# Designing a minibinder against the ancillary SecYEG translocon subunit

The target is the ancillary SecYEG translocon subunit from Kushneria, possibly a single domain of it.

Target sequence: MAEIRNHLEDDEDQELERAKQLWRDYGKPILGGIIIAAIAVLGWQWWQNHQESRQQAASLRYSQLITLVSSAQSLDDKTRSSALDLANQLKSDFGGTLYADLAGLIEARVLVENDSLDKAAQALENLIDRTDRSYVRSLAQLDLARIQLAQSSPEQALATLDKSDISGALEARALDVRGDILKALDRPADARKAWQQAQQTAQENNQPAFGIQLKLDDLAPAEAS

Starting binder sequence: MSEREKYVEEKADEVVEELKKAKTIREAFFILQEYGVYESDVLFKLYDKVENDEEVSEDVEAAIIDAILARDGFGAPYYAAYVAEYLRSKRR

Co-folded model of the target and the binder:
């Protein structure tokens, strides 16, 4: 009876000594691992919160921009300056967000409406270089080509489209713009082909034709080719 | 978290699961219309949830961006045509 009790107490003392030994041998590495894991979790949570706060701040600036550009059909000089300043703040302070990318498209629109085609083209070139969003890049590339055509630079506009990797969702639109450029280059047979391809691509994708048939009708009839 | 932010988060979570099934911009757009997604904050939240999701088609991202552009009045390429098509499909 007493020996069994002493043996049980000795076993508890051995277990305590084994636990103390394990703590001595592995305690610092275990604490180090826990501290590193806590730092990683807190760092990751801080990063997540930083990204959400950045998105919220960008959302506010974007809403202010939309409010200004929607205030009238034609912006006065002060309102236009404020809109361009907000677009630049979005691009410089919130780069990488969708808000910043859309601000680049809006900036180009505002500049075109002010007949500032060189600045609009530059804004779109900057957006094309910076965005990781293929749909945004494709929209910017199409707008750039249209601006270059409006600048009486149809060769440059064609080169822009030829260098572009246009999103498949915009293929019919790209072919439509190509037709406009080829028409301006006095290549009506090539323009007809591009517009016919745009119409076929739109039909295959259940997309609207955007008045392509009207452009085809306005061309001289193909000479029995 | 505000009541608005909670609604936006919950709405976006519901719609994202359906958007994973879409394979074309048209299909994605019809899902947005079926679930009544047209508010700017919901659209941007949806975009945040899908942007880096490999299960989501690039056409879903395009549809969300197109809806935002149309909402904001910047001449979306497909918005009006797909809204009209969707509304016609509901009248059949």
């Amino acid at each position: 009876m007493a020996e069994i009790r002493n043996h049980l107490e000795d076993d508890e003392d051995q277990e305590l000594e084994r636990a103390k030994q394990l703590w001595r041998d592995y305690g610092k590495p275990i604490l180090g691992g826990i501290i590193i894991a806590a730092i990683a979790v807190l760092g990751w949570q801080w990063w997540q919160n930083h990204q959400e706060s950045r998105q919220q701040a960008a959302s506010l600036r974007y809403s202010q921009l939309i409010t200004l550009v929607s205030s009238a059909q034609s912006l006065d000089d002060k309102t236009r300056s404020s809109a361009l300043d907000l677009a630049n703040q979005l691009k410089s302070d919130f780069g990488g967000t969708l808000y910043a990318d859309l601000a680049g498209l809006i900036e180009a629109r505002v500049l075109v409406e002010n007949d500032s085609l060189d600045k609009a083209a530059q804004a779109l070139e900057n957006l094309i270089d910076r965005t990781d969003r293929s749909y945004v890049r494709s929209l910017a590339q199409l707008d750039l080509a249209r601006i270059q055509l409006a600048q009486s630079s149809p060769e440059q506009a064609l080169a822009t489209l030829d260098k572009s990797d246009i999103s498949g969702a915009l293929e019919a639109r790209a072919l439509d713009v190509r037709g406009d450029i080829l028409k301006a280059l006095d290549r009506p047979a090539d323009a007809r082909k591009a517009w016919q391809q745009a119409q076929q691509t739109a039909q295959e994708n259940n997309q609207p034709a955007f008045g392509i048939q009207l452009k085809l009708d306005d061309l001289a009839p193909a000479e029995a080719s | 978290m505000s009541e608005r932010e909670k609604y936006v988060e919950e709405k976006a979570d519901e719609v994202v699961e359906e958007l994973k099934k879409a394979k074309t911009i048209r299909e994605a757009f019809f899902i947005l219309q079926e679930y009544g997604v047209y508010e700017s904050d919901v659209l941007f939240k949806l975009y945040d949830k899908v942007e880096n999701d490999e299960e989501v088609s690039e056409d879903v991202e395009a549809a969300i961006i197109d809806a935002i552009l149309a909402r904001d009045g910047f001449g979306a390429p497909y918005y009006a045509a797909y809204v009209a098509e969707y509304l016609r499909s509901k009248r059949r």

All structures and binding outcomes here are computed predictions, with no measured affinities behind them.

## D48S, E51R, I68F and F74M

This mutant is predicted to bind far worse than the starting design, which remains the running best. Binder Glu51 pairs with target Arg133; arginine instead puts like charges together, although it finds target Asp132. Met74 loses the aromatic ring's contacts with target Ile66 and Val69. Binder Phe68 settles against target Leu98 and Leu102, but binder Phe44 loses both.

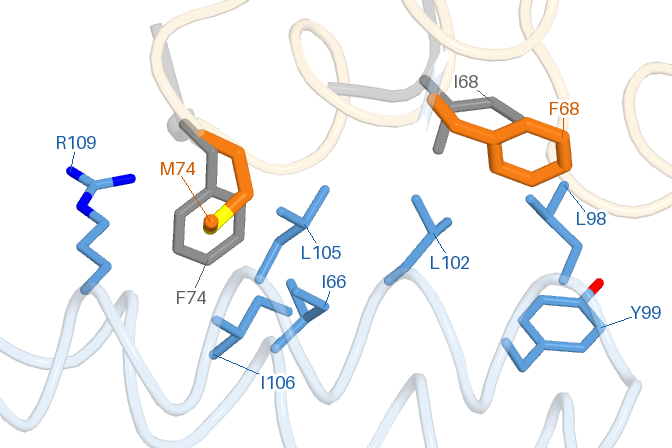
F74M and I68F near target Ile66, Leu98, Leu102 and Arg109, with old side chains gray, new ones orange and target residues blue. Each close-up shows one of several predicted models, with close polar atoms joined by dashes; the description keeps to bonds found in a majority of the models.

## E58R, A62V and G73P

These substitutions bring a large predicted loss. Binder Val62 still meets target Tyr135, and neither Arg58 nor Pro73 holds a steady contact. However, binder Asp72 loses target Tyr62 and Ile66, perhaps because proline restricts the adjoining loop.

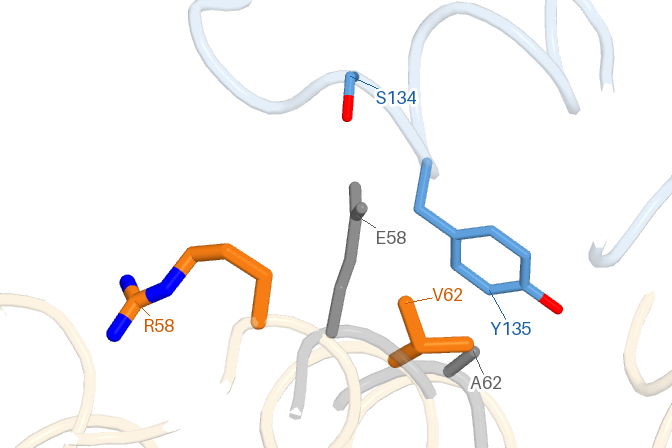
A62V and E58R with target Ser134 and Tyr135.

## I25L, Q33L and A76D

This mutant is predicted to bind better and becomes the running best. Where binder Ala76 has no lasting contact, aspartate forms a salt bridge with target Arg173, as does binder Asp66. Leu25 only grazes the target and Leu33 makes no steady contact. The new charge pairing is the likeliest explanation, though A76D is not tested alone.

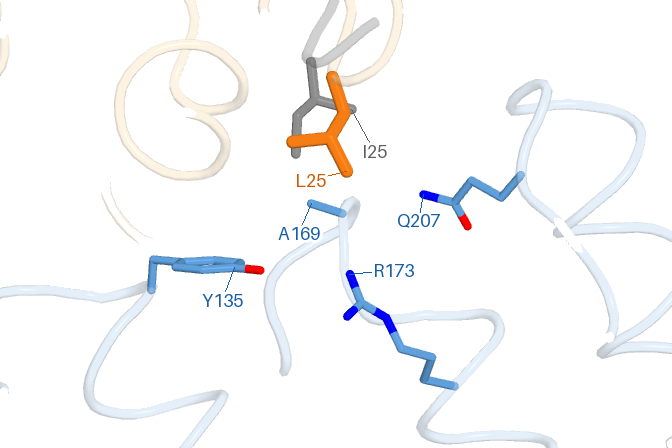
I25L with target Tyr135, Ala169, Arg173 and Gln207.

## K6R, F29L, S40A and D53N

A predicted gain makes this mutant the running best, carrying all four substitutions forward. None of these positions steadily touches the target, before or after. Binder Tyr78 gains a hydrogen bond to target Asp176, so the effect may be indirect.

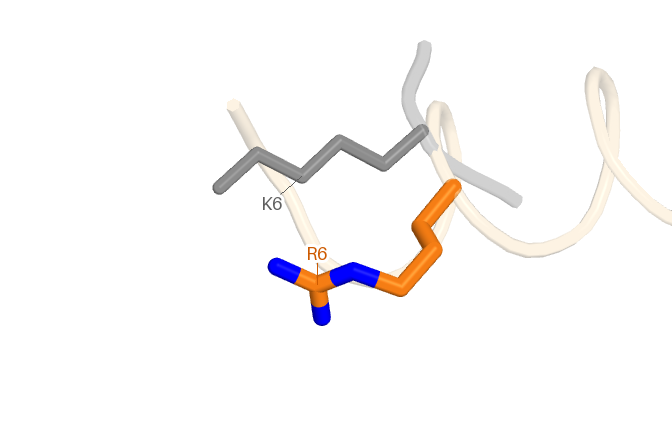
K6R, with no target residue close enough to draw.

## D48E, A67V and R71N

Predicted binding is about the same, so the running best stands. The longer binder Glu48 just brushes target Gln55, while positions 67 and 71 still lack steady contacts. Binder Phe74 loses its backbone hydrogen bond to target Arg109, at no evident net cost.

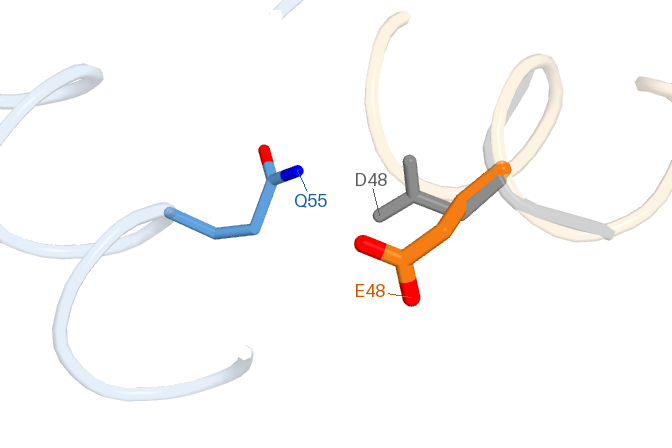
D48E beside target Gln55.

## Y47H, D59N, D66P and Y82F

Together these substitutions are expected to hurt badly. Binder His47 lacks tyrosine's hydrogen bond to target Arg133. Pro66 gives up the hydrogen bond to target Tyr135 and the salt bridge to Arg173, and may distort its helix, since proline has no backbone NH. Asn59 and Phe82 keep their predecessors' contacts.

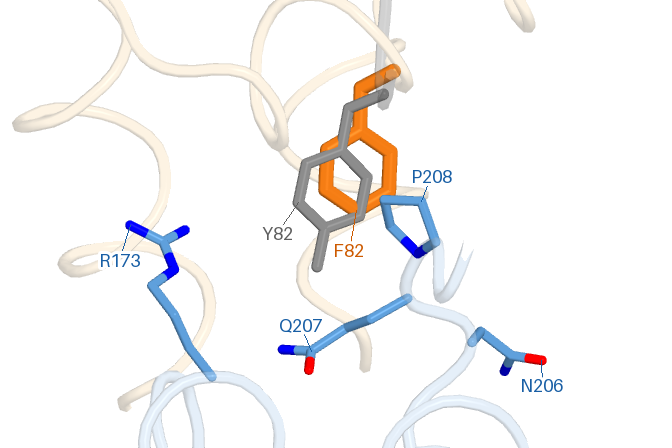
Y82F with target Arg173, Asn206, Gln207 and Pro208.

## D66S, F74P and A81E

This mutant is predicted to bind worse. Binder Ser66, short and neutral, loses the salt bridge to target Arg173 and hardly reaches Tyr135. Pro74 retains target Arg109 but leaves nonpolar Val69 and Ile106. Glu81 adds a contact with target Phe210, apparently too little to compensate.

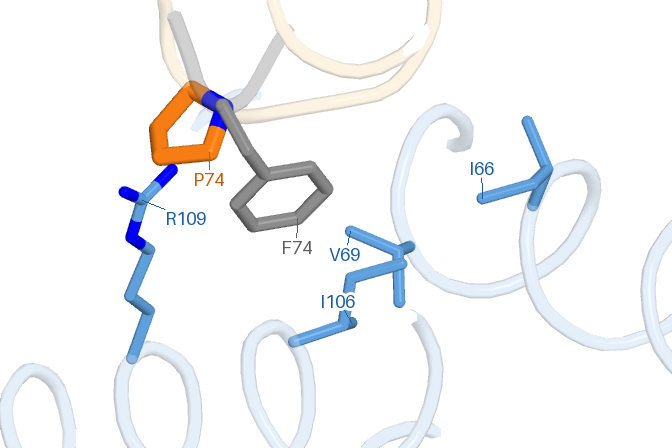
F74P with target Ile66, Val69, Ile106 and Arg109.

## L25W, G75E and D76K

The result is a predicted loss. In the running best, binder Asp76 bridges target Arg146 and Arg173; lysine, positive like them, holds neither. Glu75 picks up Arg173 but sits near the negative target Asp143, and Trp25 adds target Gln207. Moving the acid along the loop seems a poor exchange.

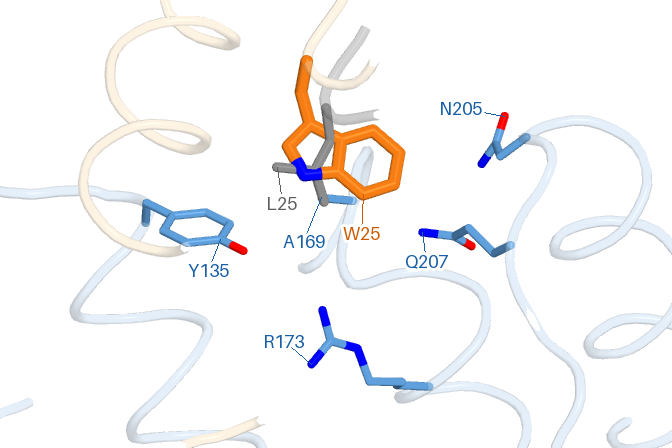
L25W with target Tyr135, Ala169, Arg173 and Gln207.

## E61D, A62V and D66E

These conservative substitutions are expected to hurt. Binder Glu66 preserves aspartate's interactions, Val62 still rests on target Tyr135, and position 61 remains without steady contact. Elsewhere, binder Arg26 loses target Asn206 and binder Tyr78 loses its bond to target Asp176. The substituted residues' own contacts do not explain the result.

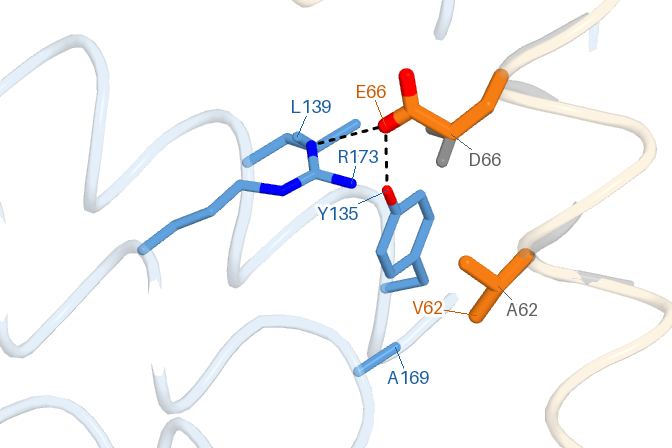
D66E and A62V with target Tyr135, Leu139, Ala169 and Arg173.

## F44V, E51D, D66I and F74M

This mutant is predicted to bind much worse. Binder Phe44 lies against target Tyr62, Leu98, Tyr99 and Leu102; the smaller valine keeps only Tyr99 and adds Ser59, probably leaving this hydrophobic patch underfilled. Ile66 cannot make aspartate's polar bonds, and Met74 trades target Val69 for Leu105. Asp51 maintains the salt bridge to target Arg133.

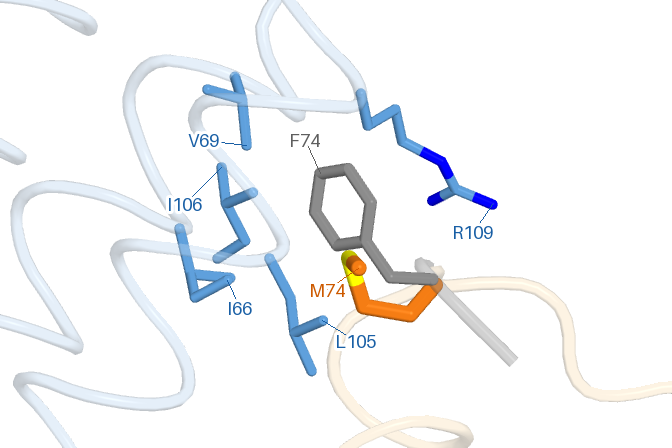
F74M with target Val69, Leu105, Ile106 and Arg109.

## L25V, R26Y, E51R and F74M

Here the substitutions give a predicted loss. Binder Arg51 again swaps attraction to target Arg133 for repulsion while pairing with Asp132, and Met74 again misses target Val69. Val25 loosens its contact with target Ala169, whereas Tyr26 stays on target Asn206.

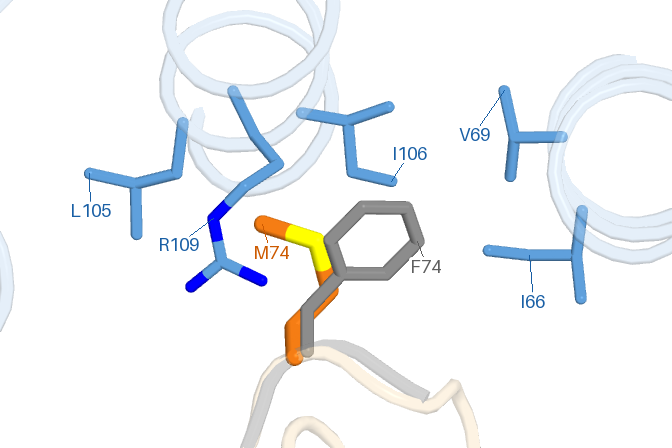
F74M near target Ile66, Val69, Ile106 and Arg109.

## A62N, D72V and Y82F

The predicted loss for this mutant is large. Binder Val72 touches target Ile66 and Ile106 but cannot replace aspartate's hydrogen bond to target Tyr62, suggesting that a polar group matters even among nonpolar neighbours. Binder Asn62 and Phe82 keep the earlier contacts, though either could contribute.

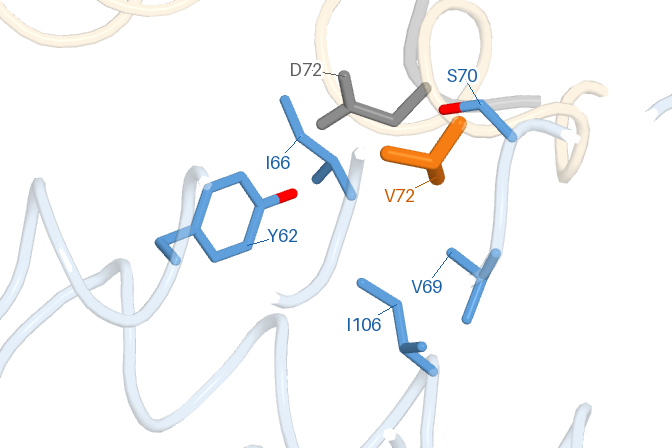
D72V with target Tyr62, Ile66, Val69 and Ile106.

## R26K, E51F, D59L and F74L

This combination is predicted to bind worse. Binder Phe51 lies against target Arg133 but has no charge to pair with it. Leu74 falls short of target Val69, and Lys26 scarcely touches target Asn206. Leu59 fits more closely against target Ala169, seemingly without offsetting these losses.

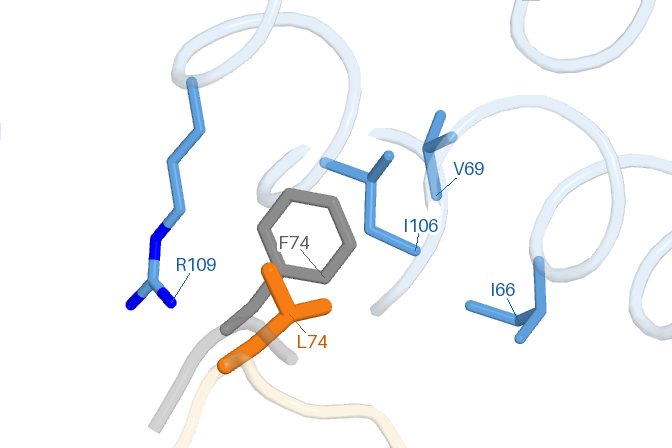
F74L with target Ile66, Val69, Ile106 and Arg109.

## L25F, D66I, F74M and D76V

These substitutions are expected to hurt severely. Replacing binder Asp66 and Asp76 with nonpolar residues removes their salt bridges to target Arg173, along with the bonds to Tyr135 and Arg146, plausibly the main cost. Met74 also loses target Val69, while Phe25 simply keeps target Ala169.

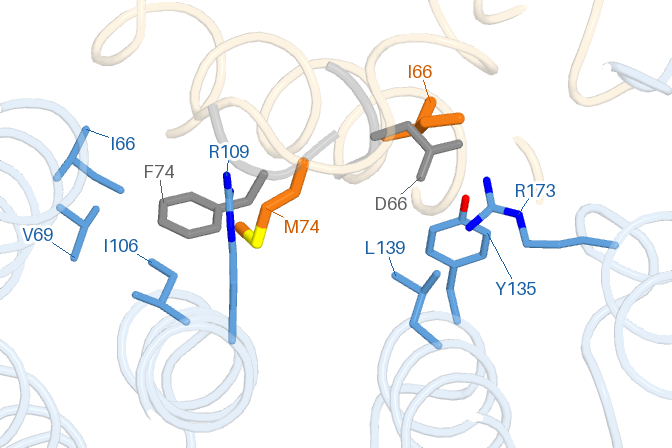
F74M and D66I with target Val69, Arg109, Tyr135 and Arg173.

## A62M, D66T and D76M

This mutant shows a predicted loss. Both binder acids again disappear with their salt bridges, but Thr66 keeps a hydrogen bond to target Tyr135, which may soften the cost. Binder Met62 stays on Tyr135, and Met76 only skims Tyr135 and Leu139.

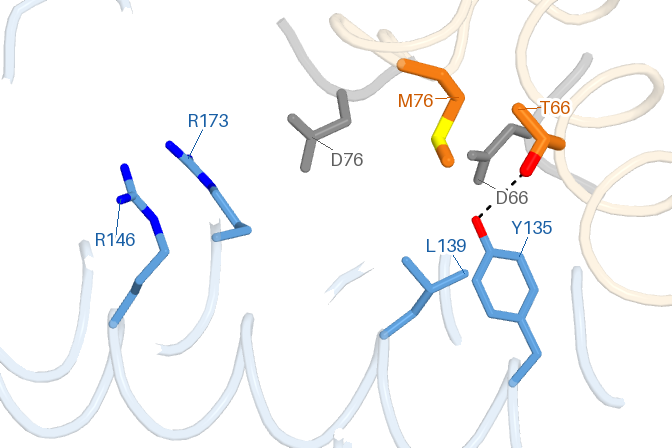
D66T and D76M with target Tyr135, Leu139, Arg146 and Arg173.

## The overall best design

The best design carries I25L, Q33L and A76D together with K6R, F29L, S40A and D53N. It is predicted to bind better than the start, and its interface is modelled with confidence.

Final binder sequence: MSERERYVEEKADEVVEELKKAKTLREALFILLEYGVYEADVLFKLYDKVENNEEVSEDVEAAIIDAILARDGFGDPYYAAYVAEYLRSKRR

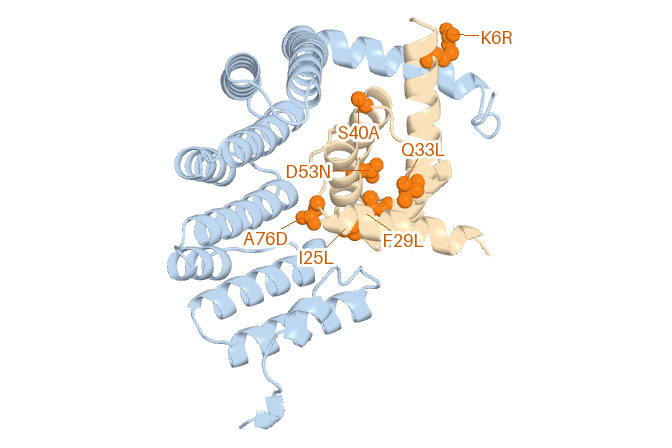
The final complex, with the target pale blue, the binder pale orange and side chains that differ from the start as orange spheres.

## What this target wants from a binder

Because substitutions always come in groups, individual preferences are inferences. The predictions favor aromatic rings on two hydrophobic patches: binder Phe44 against target Tyr62, Leu98, Tyr99 and Leu102, and binder Phe74 against target Val69, Ile106 and the adjacent Arg109.

They also favor acids facing the target's arginines: binder Glu51 for Arg133, Asp66 for Arg173, and Asp76 for both Arg146 and Arg173. Hydrogen bonds join binder Tyr47 to target Arg133, binder Asp66 to target Tyr135, binder Asp72 to target Tyr62, and binder Tyr78 to target Asp176. A small alanine suits binder position 62, beside target Tyr135, since every mutant enlarging it is predicted to bind worse.

The predictions argue against neutralizing or reversing those acids, replacing either phenylalanine with an aliphatic residue, and placing proline at binder positions 66, 73 or 74.